# Shaping a minibinder for a Baekduia winged helix-turn-helix protein

The target is a winged helix-turn-helix domain-containing protein from Baekduia, possibly just one domain of it. Its binding site is largely helical, with flanking loops and a short stretch of strand.

Target sequence: MKDLLNSHRRDTRMGEHEDVWSGPGSMLDPDFLSALGHPARLQALVLFEQRPASARELAALVDLSPSATLYHVRKLRDAGLIEQVDSRQRRAFVERVWRTSTTGWADVERMLTDVAARTP

Starting minibinder, 77 residues: MSDEEKLFFLFVLQGVGIIALRRRPDNPEFLKVADYAIRLSREFLRRAKDVSEKDARDLRRFADELERLLEEARAAQ

This is the structural model for those sequences.
Amino acid sequence: MKDLLNSHRRDTRMGEHEDVWSGPGSMLDPDFLSALGHPARLQALVLFEQRPASARELAALVDLSPSATLYHVRKLRDAGLIEQVDSRQRRAFVERVWRTSTTGWADVERMLTDVAARTP
Amino acid sequence: MSDEEKLFFLFVLQGVGIIALRRRPDNPEFLKVADYAIRLSREFLRRAKDVSEKDARDLRRFADELERLLEEARAAQ
């Protein structure tokens, strides 16, 4: 029943969501979508929006290796969603401090406005 | 869309929603999208069969966070 009902559910509440599942054109920047579609990067954005933080601080939160954590931070940086705002000298290296980017989030606000216009 | 593609979209929508509500909790369009993201996430969790326990837990956790922010934003109206 469930699978057959899913294929028959043209008139369900979920059928009204197919435009959102297809994504509006303004949400289709591949680098942006690629950067956001992972739970570790979601946690990173929440942290970096809340306060400036390092990848080390993020790694403690997401329970990942330092290298896996740096991979996620680089993905967010390359998408323009976070920016370096400071650095900290450690014994053997310089630790970068990140926050969410104000410039990149203007595009996010436009995307949310478009999604809202299409939300039932 | 496959369950994997839906999961990807939902994580995107949750993340954007959380940031938007923290920055602009007075924007009614953002509240509407947040409510929608929560409802879609709850429905997906009820129906999806090919979602790992970790992904389901993460999706649920962030839906809970988004719901809390939405309640705070509505109370401040």
């Amino acid at each position: 029943m469930k699978d057959l009902l899913n294929s028959h559910r043209r008139d369900t509440r979920m059928g009204e969501h197919e435009d959102v599942w297809s994504g509006p054109g303004s949400m289709l920047d591949p680098d942006f979508l690629s950067a956001l579609g992972h739970p570790a990067r979601l946690q990173a954005l929440v942290l970096f929006e809340q306060r400036p933080a390092s990848a080390r601080e993020l790694a403690a939160l997401v329970d990942l290796s330092p290298s896996a954590t740096l991979y996620h931070v680089r993905k967010l940086r390359d998408a323009g969603l976070i920016e370096q705002v400071d650095s900290r000298q450690r014994r053997a290296f310089v630790e970068r401090v990140w926050r969410t980017s104000t410039t990149g989030w203007a595009d996010v606000e436009r995307m949310l406005t478009d999604v809202a216009a299409r939300t039932p | 869309m496959s369950d994997e593609e839906k999961l990807f979209f939902l994580f995107v929508l949750q993340g954007v929603g959380i940031i938007a509500l923290r920055r602009r909790p007075d924007n009614p369009e953002f509240l509407k999208v947040a409510d929608y993201a929560i409802r879609l996430s709850r429905e997906f969790l009820r129906r999806a069969k090919d979602v790992s326990e970790k992904d389901a837990r993460d999706l649920r956790r962030f839906a809970d966070e988004l719901e809390r922010l939405l309640e705070e934003a509505r109370a401040a109206q």

All structures and outcomes here come from computation, not from a laboratory assay. Each design makes substitutions in the parent, the best binder so far, and these carry forward only if the design becomes the new parent.

## Helix 1 and the target's helices

Is a gain, a loss or no change expected from I19V?

Prediction: A gain, making this the new parent. In binder helix 1, Ile19 touches target Leu45, Glu49 and Trp105. Valine keeps the last two, while binder Val16 reaches target Trp105 and binder Arg24 forms a salt bridge with target Glu109. The shorter side chain may let the helix settle better.

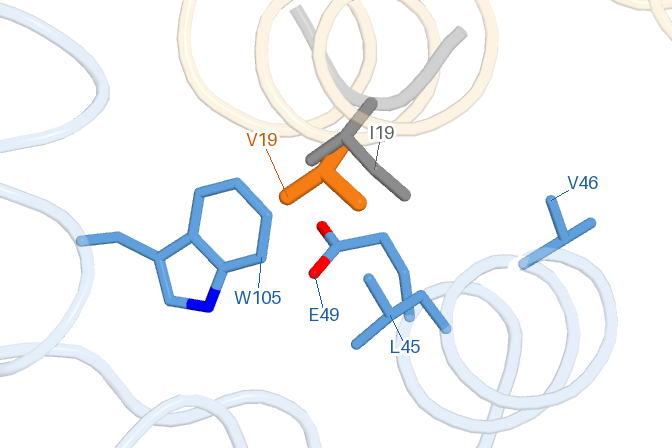
I19V, with the old side chain gray, the new one orange, and target Leu45, Val46, Glu49 and Trp105 blue. Each close-up shows one of several predicted models, with close polar atoms joined by dashes; the discussion ignores those that don't recur across predictions.

How does V16T compare with the parent in predicted affinity?

Prediction: It outperforms the parent and replaces it. Threonine resembles valine in shape but carries a hydroxyl, and it meets the same target residues, Trp105, Val108 and Leu112. Binder Phe9 and Leu10 lose target Trp21, so the contacts do not explain the gain.

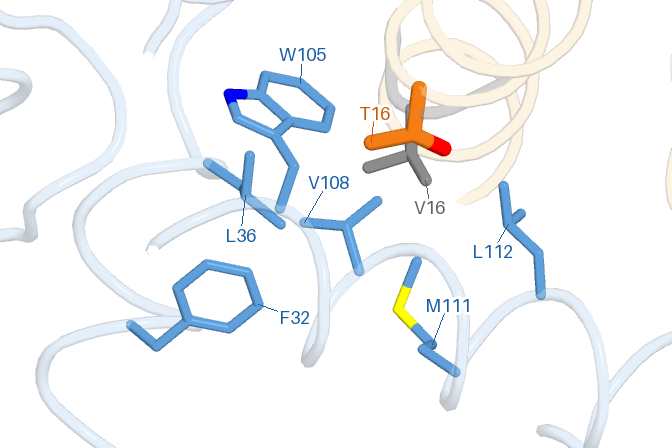
V16T beside target Trp105, Val108 and Leu112.

Would F8T, F9D, V19R and K54H together be expected to raise or lower binding?

Prediction: Lower it, most likely. Binder Arg19 gains a salt bridge to target Glu49, but binder Arg23 loses its hydrogen bonds to target Thr100 and Ser101. The arginines may compete, although the removal of two aromatic rings from helix 1 could matter as much.

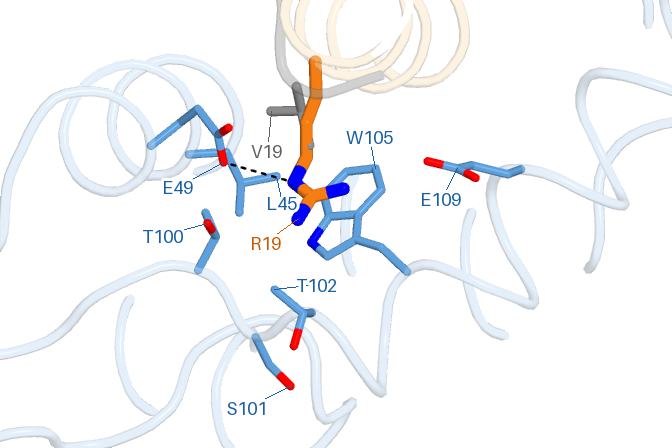
V19R near target Glu49, Thr100, Ser101 and Trp105.

## Helices 2 and 3 alongside helix 1

Plainly, does V33F help or harm modelled binding?

Prediction: It harms it greatly. In binder helix 2, Val33 nestles against target Leu112, Val115 and Ala116. Phenylalanine loses Ala116, the binder shifts, and its Glu29 stops hydrogen bonding to target Thr113. The ring seems too large for this spot.

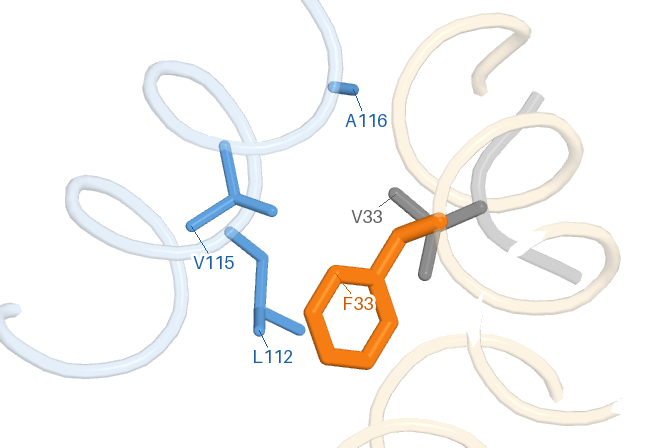
V33F against target Leu112, Val115 and Ala116.

Imagine the parent with only F62H changed. How would its computed affinity compare?

Prediction: Roughly unchanged, so the parent stays. In binder helix 3, Phe62 covers target Leu42, Gln43 and Val46, whereas the more polar histidine retains only Leu42. Renewed packing on target Trp21 elsewhere may compensate.

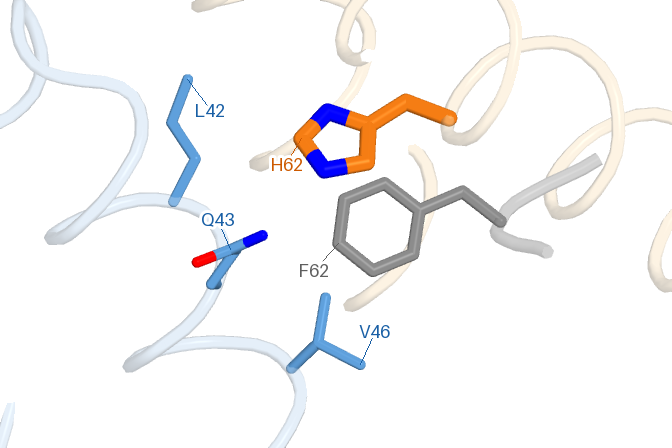
F62H beside target Leu42, Gln43 and Val46.

Gain, loss or no change from R23E with Y36R?

Prediction: A large loss. In the parent, Arg23 pairs with target Glu49 and hydrogen bonds to target Thr100 and the Ser101 backbone, while binder Tyr36 lies against target Val115 and Thr119. The new design cannot be placed reliably. A glutamate would plausibly repel Glu49, but either substitution could contribute.

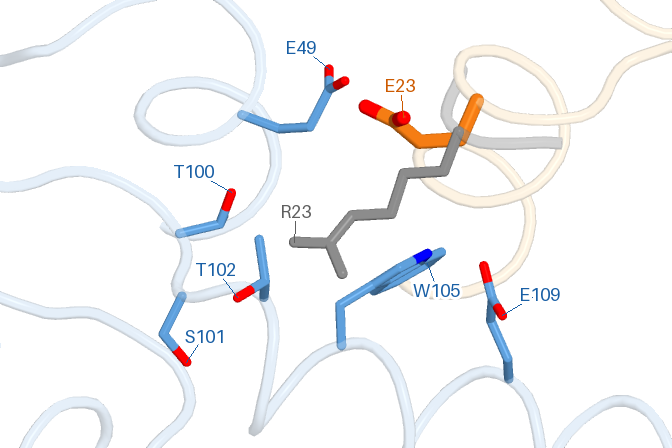
R23E with target Glu49, Thr100, Ser101 and Trp105.

How does the predicted affinity of G15L measure up to the parent's?

Prediction: It falls short. Gly15 of binder helix 1 only grazes target Leu42; leucine presses against both Leu42 and Val46. The binder moves, and its Arg22 loses packing on target Glu49. Added bulk here probably displaces useful contacts.

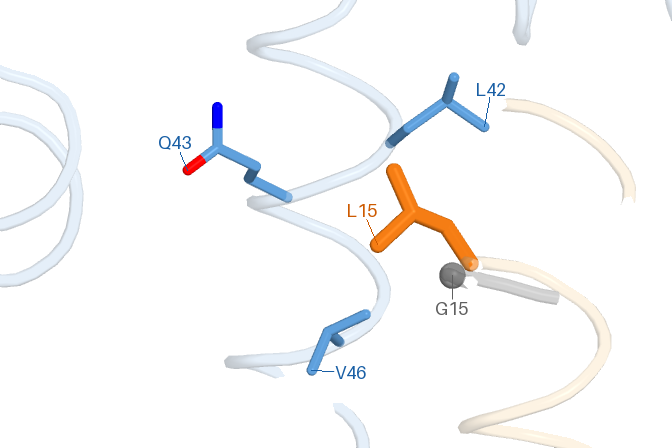
G15L facing target Leu42, Gln43 and Val46.

Should we expect F62L with E65Q to raise or lower binding?

Prediction: Raise it, most likely; both are kept. In binder helix 3, Leu62 retains only target Val46, and Gln65 brushes target Val46 and Gln50 where glutamate had no stable partner. Binder Val19 also reaches target Leu45. Less bulk or less negative charge may improve the fit.

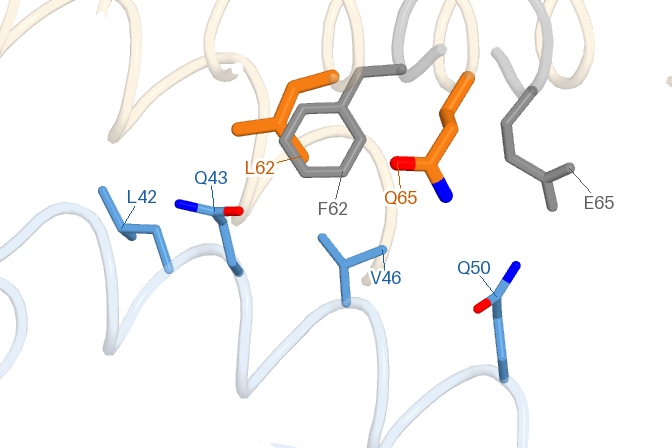
F62L and E65Q near target Leu42, Gln43, Val46 and Gln50.

## The target's loops and polar patches

Do F9Y, E29D, Y36K and L40K together help or harm computed binding?

Prediction: They help, giving a new parent. Binder Tyr9 keeps target Trp21 and trades Val20 for Leu28. In binder helix 2, Asp29 loses a hydrogen bond to target Thr113, Lys36 keeps only target Thr119, and Lys40 leaves Trp21. Binder Lys54 gains a hydrogen bond to the target Val62 backbone, but these mixed changes offer no clear explanation.

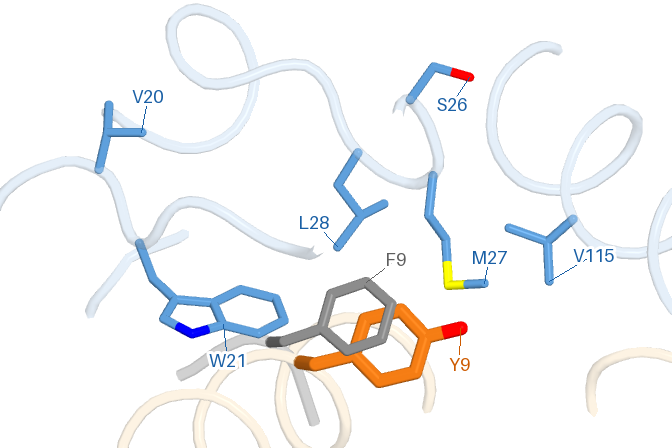
F9Y beside target Val20, Trp21 and Leu28.

Picture the parent with just F11A and R22K. How would its modelled affinity compare?

Prediction: Lower than the parent's. Binder Ala11 lacks the ring that rests on target Pro39. Binder Lys22 still touches target Glu49, but without arginine's salt bridge and backbone hydrogen bond. Either loss could be responsible; keeping a charge does not guarantee keeping its bonds.

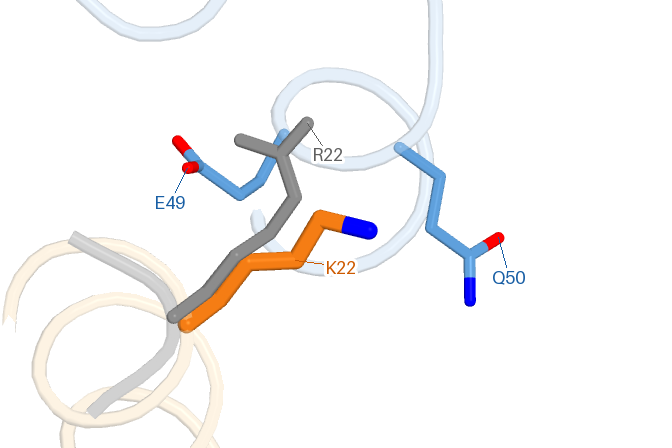
R22K near target Glu49 and Gln50.

Do K32A and V33I bring a gain, a loss or no change?

Prediction: A loss. Binder Lys32 lies against target Thr119 and hydrogen bonds to its backbone, while alanine does neither. Binder Ile33 keeps valine's partners. The missing bond, or extra bulk at position 33, may be the cause.

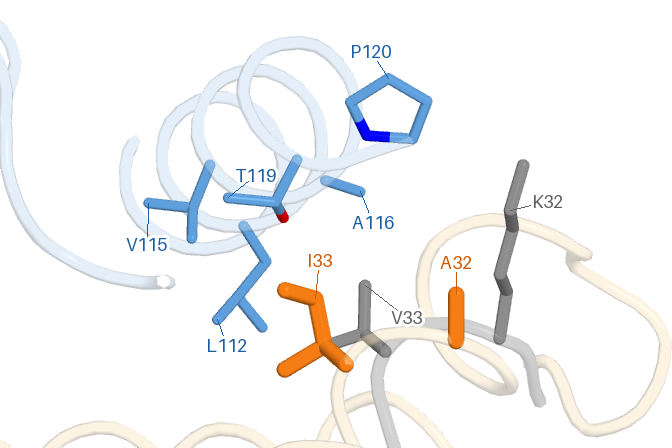
V33I and K32A with target Leu112, Val115, Ala116 and Thr119.

Where does L13V with R23Y stand against the parent in predicted affinity?

Prediction: Far below it. Binder Val13 loses leucine's light touch on target Leu112 and Val115. Binder Tyr23 keeps target Trp105 and hydrogen bonds to target Glu109, but gives up target Glu49, Thr100 and Ser101 as the binder shifts. A neutral ring seems a poor replacement for arginine, though its effect is not isolated.

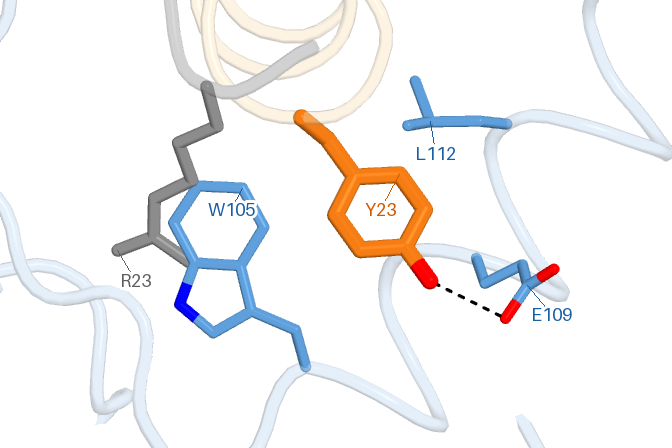
R23Y near target Trp105, Glu109 and Leu112, with the old binder laid onto the new pose.

## Helix 1 from end to end

Would I18V be expected to raise or lower binding?

Prediction: Probably neither, and the parent remains. Both side chains sit against target Val46, suggesting that isoleucine's extra carbon adds little.

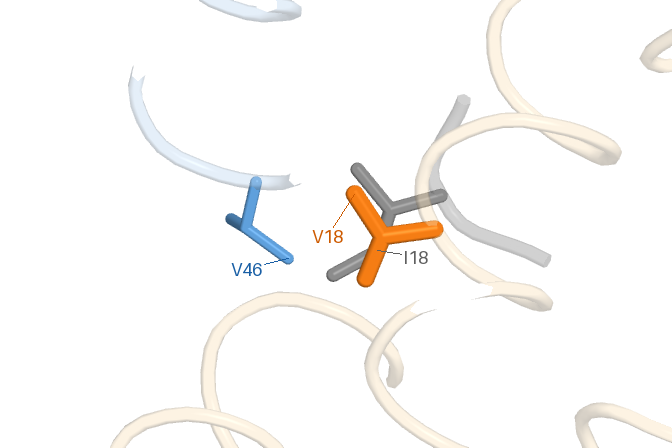
I18V against target Val46.

Put simply, does E4A with R24K help or harm modelled binding?

Prediction: It helps, and both carry forward. Binder Glu4 has no lasting contact, whereas alanine meets target Leu4. In the binder loop after helix 1, Lys24 forms a salt bridge with target Glu109, which the parent's arginine only skims. The nonpolar contact, the charge pair or both may account for the gain.

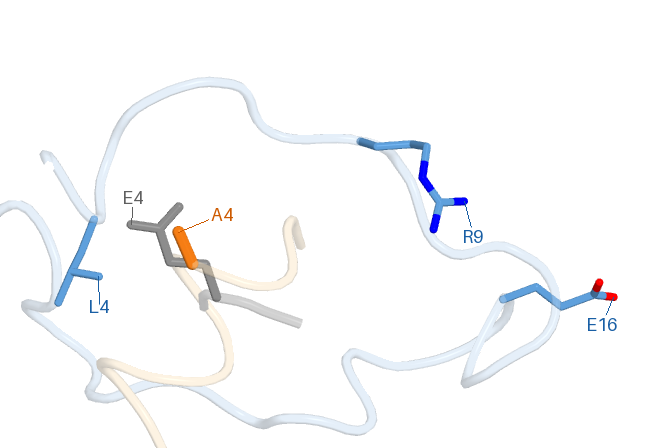
E4A near target Leu4, Arg9 and Glu16.

Suppose the parent takes V12Y, R23V, D58K and L62N. How would its computed affinity compare?

Prediction: Much lower. In the parent, Val12 touches target Phe32 and Met111, Asp58 meets target Gln43, and Leu62 meets target Val46. No dependable arrangement emerges for the new design. Valine cannot make binder Arg23's polar bonds, but the other substitutions may share the blame.

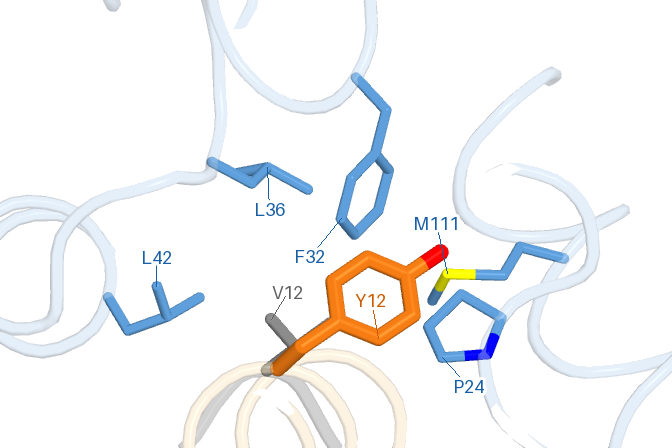
V12Y near target Phe32, Leu36 and Met111, with the variant laid onto the parent's pose.

Gain, loss or no change from K6M, F8W, Y9H and R22K?

Prediction: A loss. Binder His9 hydrogen bonds to target Ser26, Met27 and Leu28, but the binder shifts, and its positions 1, 6, 9 and 10 leave target Trp21. Binder Trp8 keeps only target Gly37, and binder Lys22 lacks the salt bridge to target Glu49. The new bonds apparently do not repay these losses.

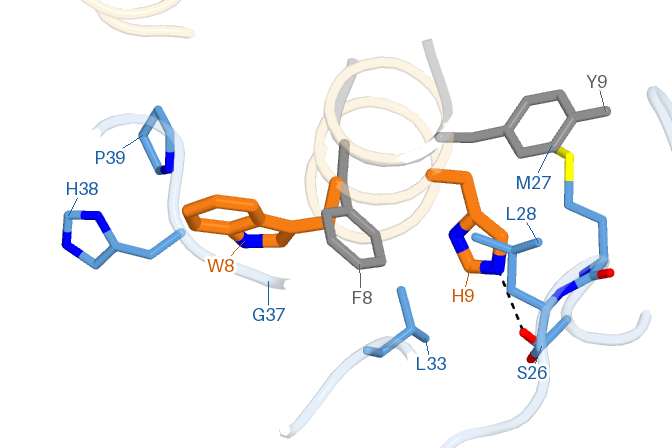
Y9H and F8W with target Ser26, Met27, Leu28, Leu33 and Gly37.

How does F8M compare with the parent in expected affinity?

Prediction: It matches the parent closely and is not kept. Binder Phe8 spans target Leu4, Met27, Leu33, Leu36 and Gly37, while methionine lies along Gly37, His38 and Pro39. The flexible nonpolar chain may find comparable packing.

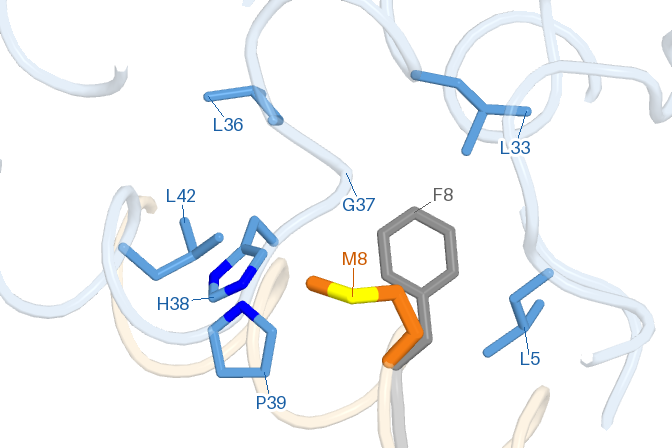
F8M among target Leu33, Leu36, Gly37, His38 and Pro39.

## The whole interface

The best design is the one made by E4A and R24K, which also inherits F9Y, V16T, I19V, E29D, Y36K, L40K, F62L and E65Q. It is predicted to bind far better than the start, with a confidently modelled interface.

Final sequence: MSDAEKLFYLFVLQGTGIVALRRKPDNPDFLKVADKAIRKSREFLRRAKDVSEKDARDLRRLADQLERLLEEARAAQ

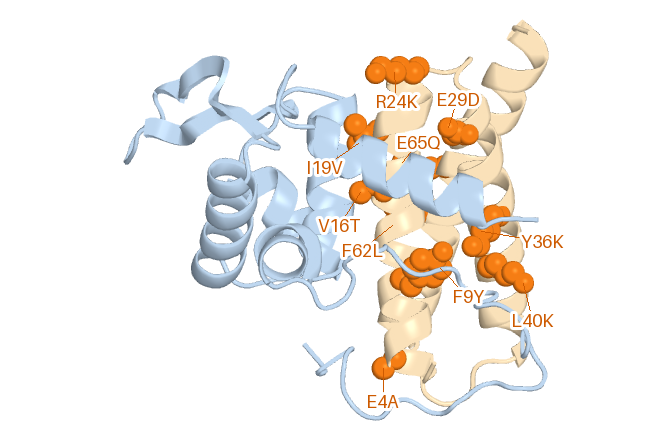
The final complex, with the target pale blue, the binder pale orange, and side chains that differ from the start as orange spheres.

The predictions favor compact side chains where the binder meets the target's helices: Gly15 near target Leu42, Thr16 on target Val108, Val19 on target Leu45 and Trp105, and Val33 among target Leu112, Val115 and Ala116. Binder positions 8, 18 and 62 tolerate some variety, carrying phenylalanine, isoleucine and leucine in the best design.

Around this core, they favor positive residues: binder Arg22 and Arg23 at target Glu49, with Arg23 also bonding to target Thr100 and Ser101; binder Lys24 at target Glu109; and binder Lys32 at the target Thr119 backbone. The binder's aromatic Tyr9 and Phe11 cover target Trp21 and Pro39, respectively. These preferences come from combined substitutions, so each is less certain.

The predictions argue against bulky residues at binder positions 15 and 33, and against replacing Arg23, since every design without it fares far worse.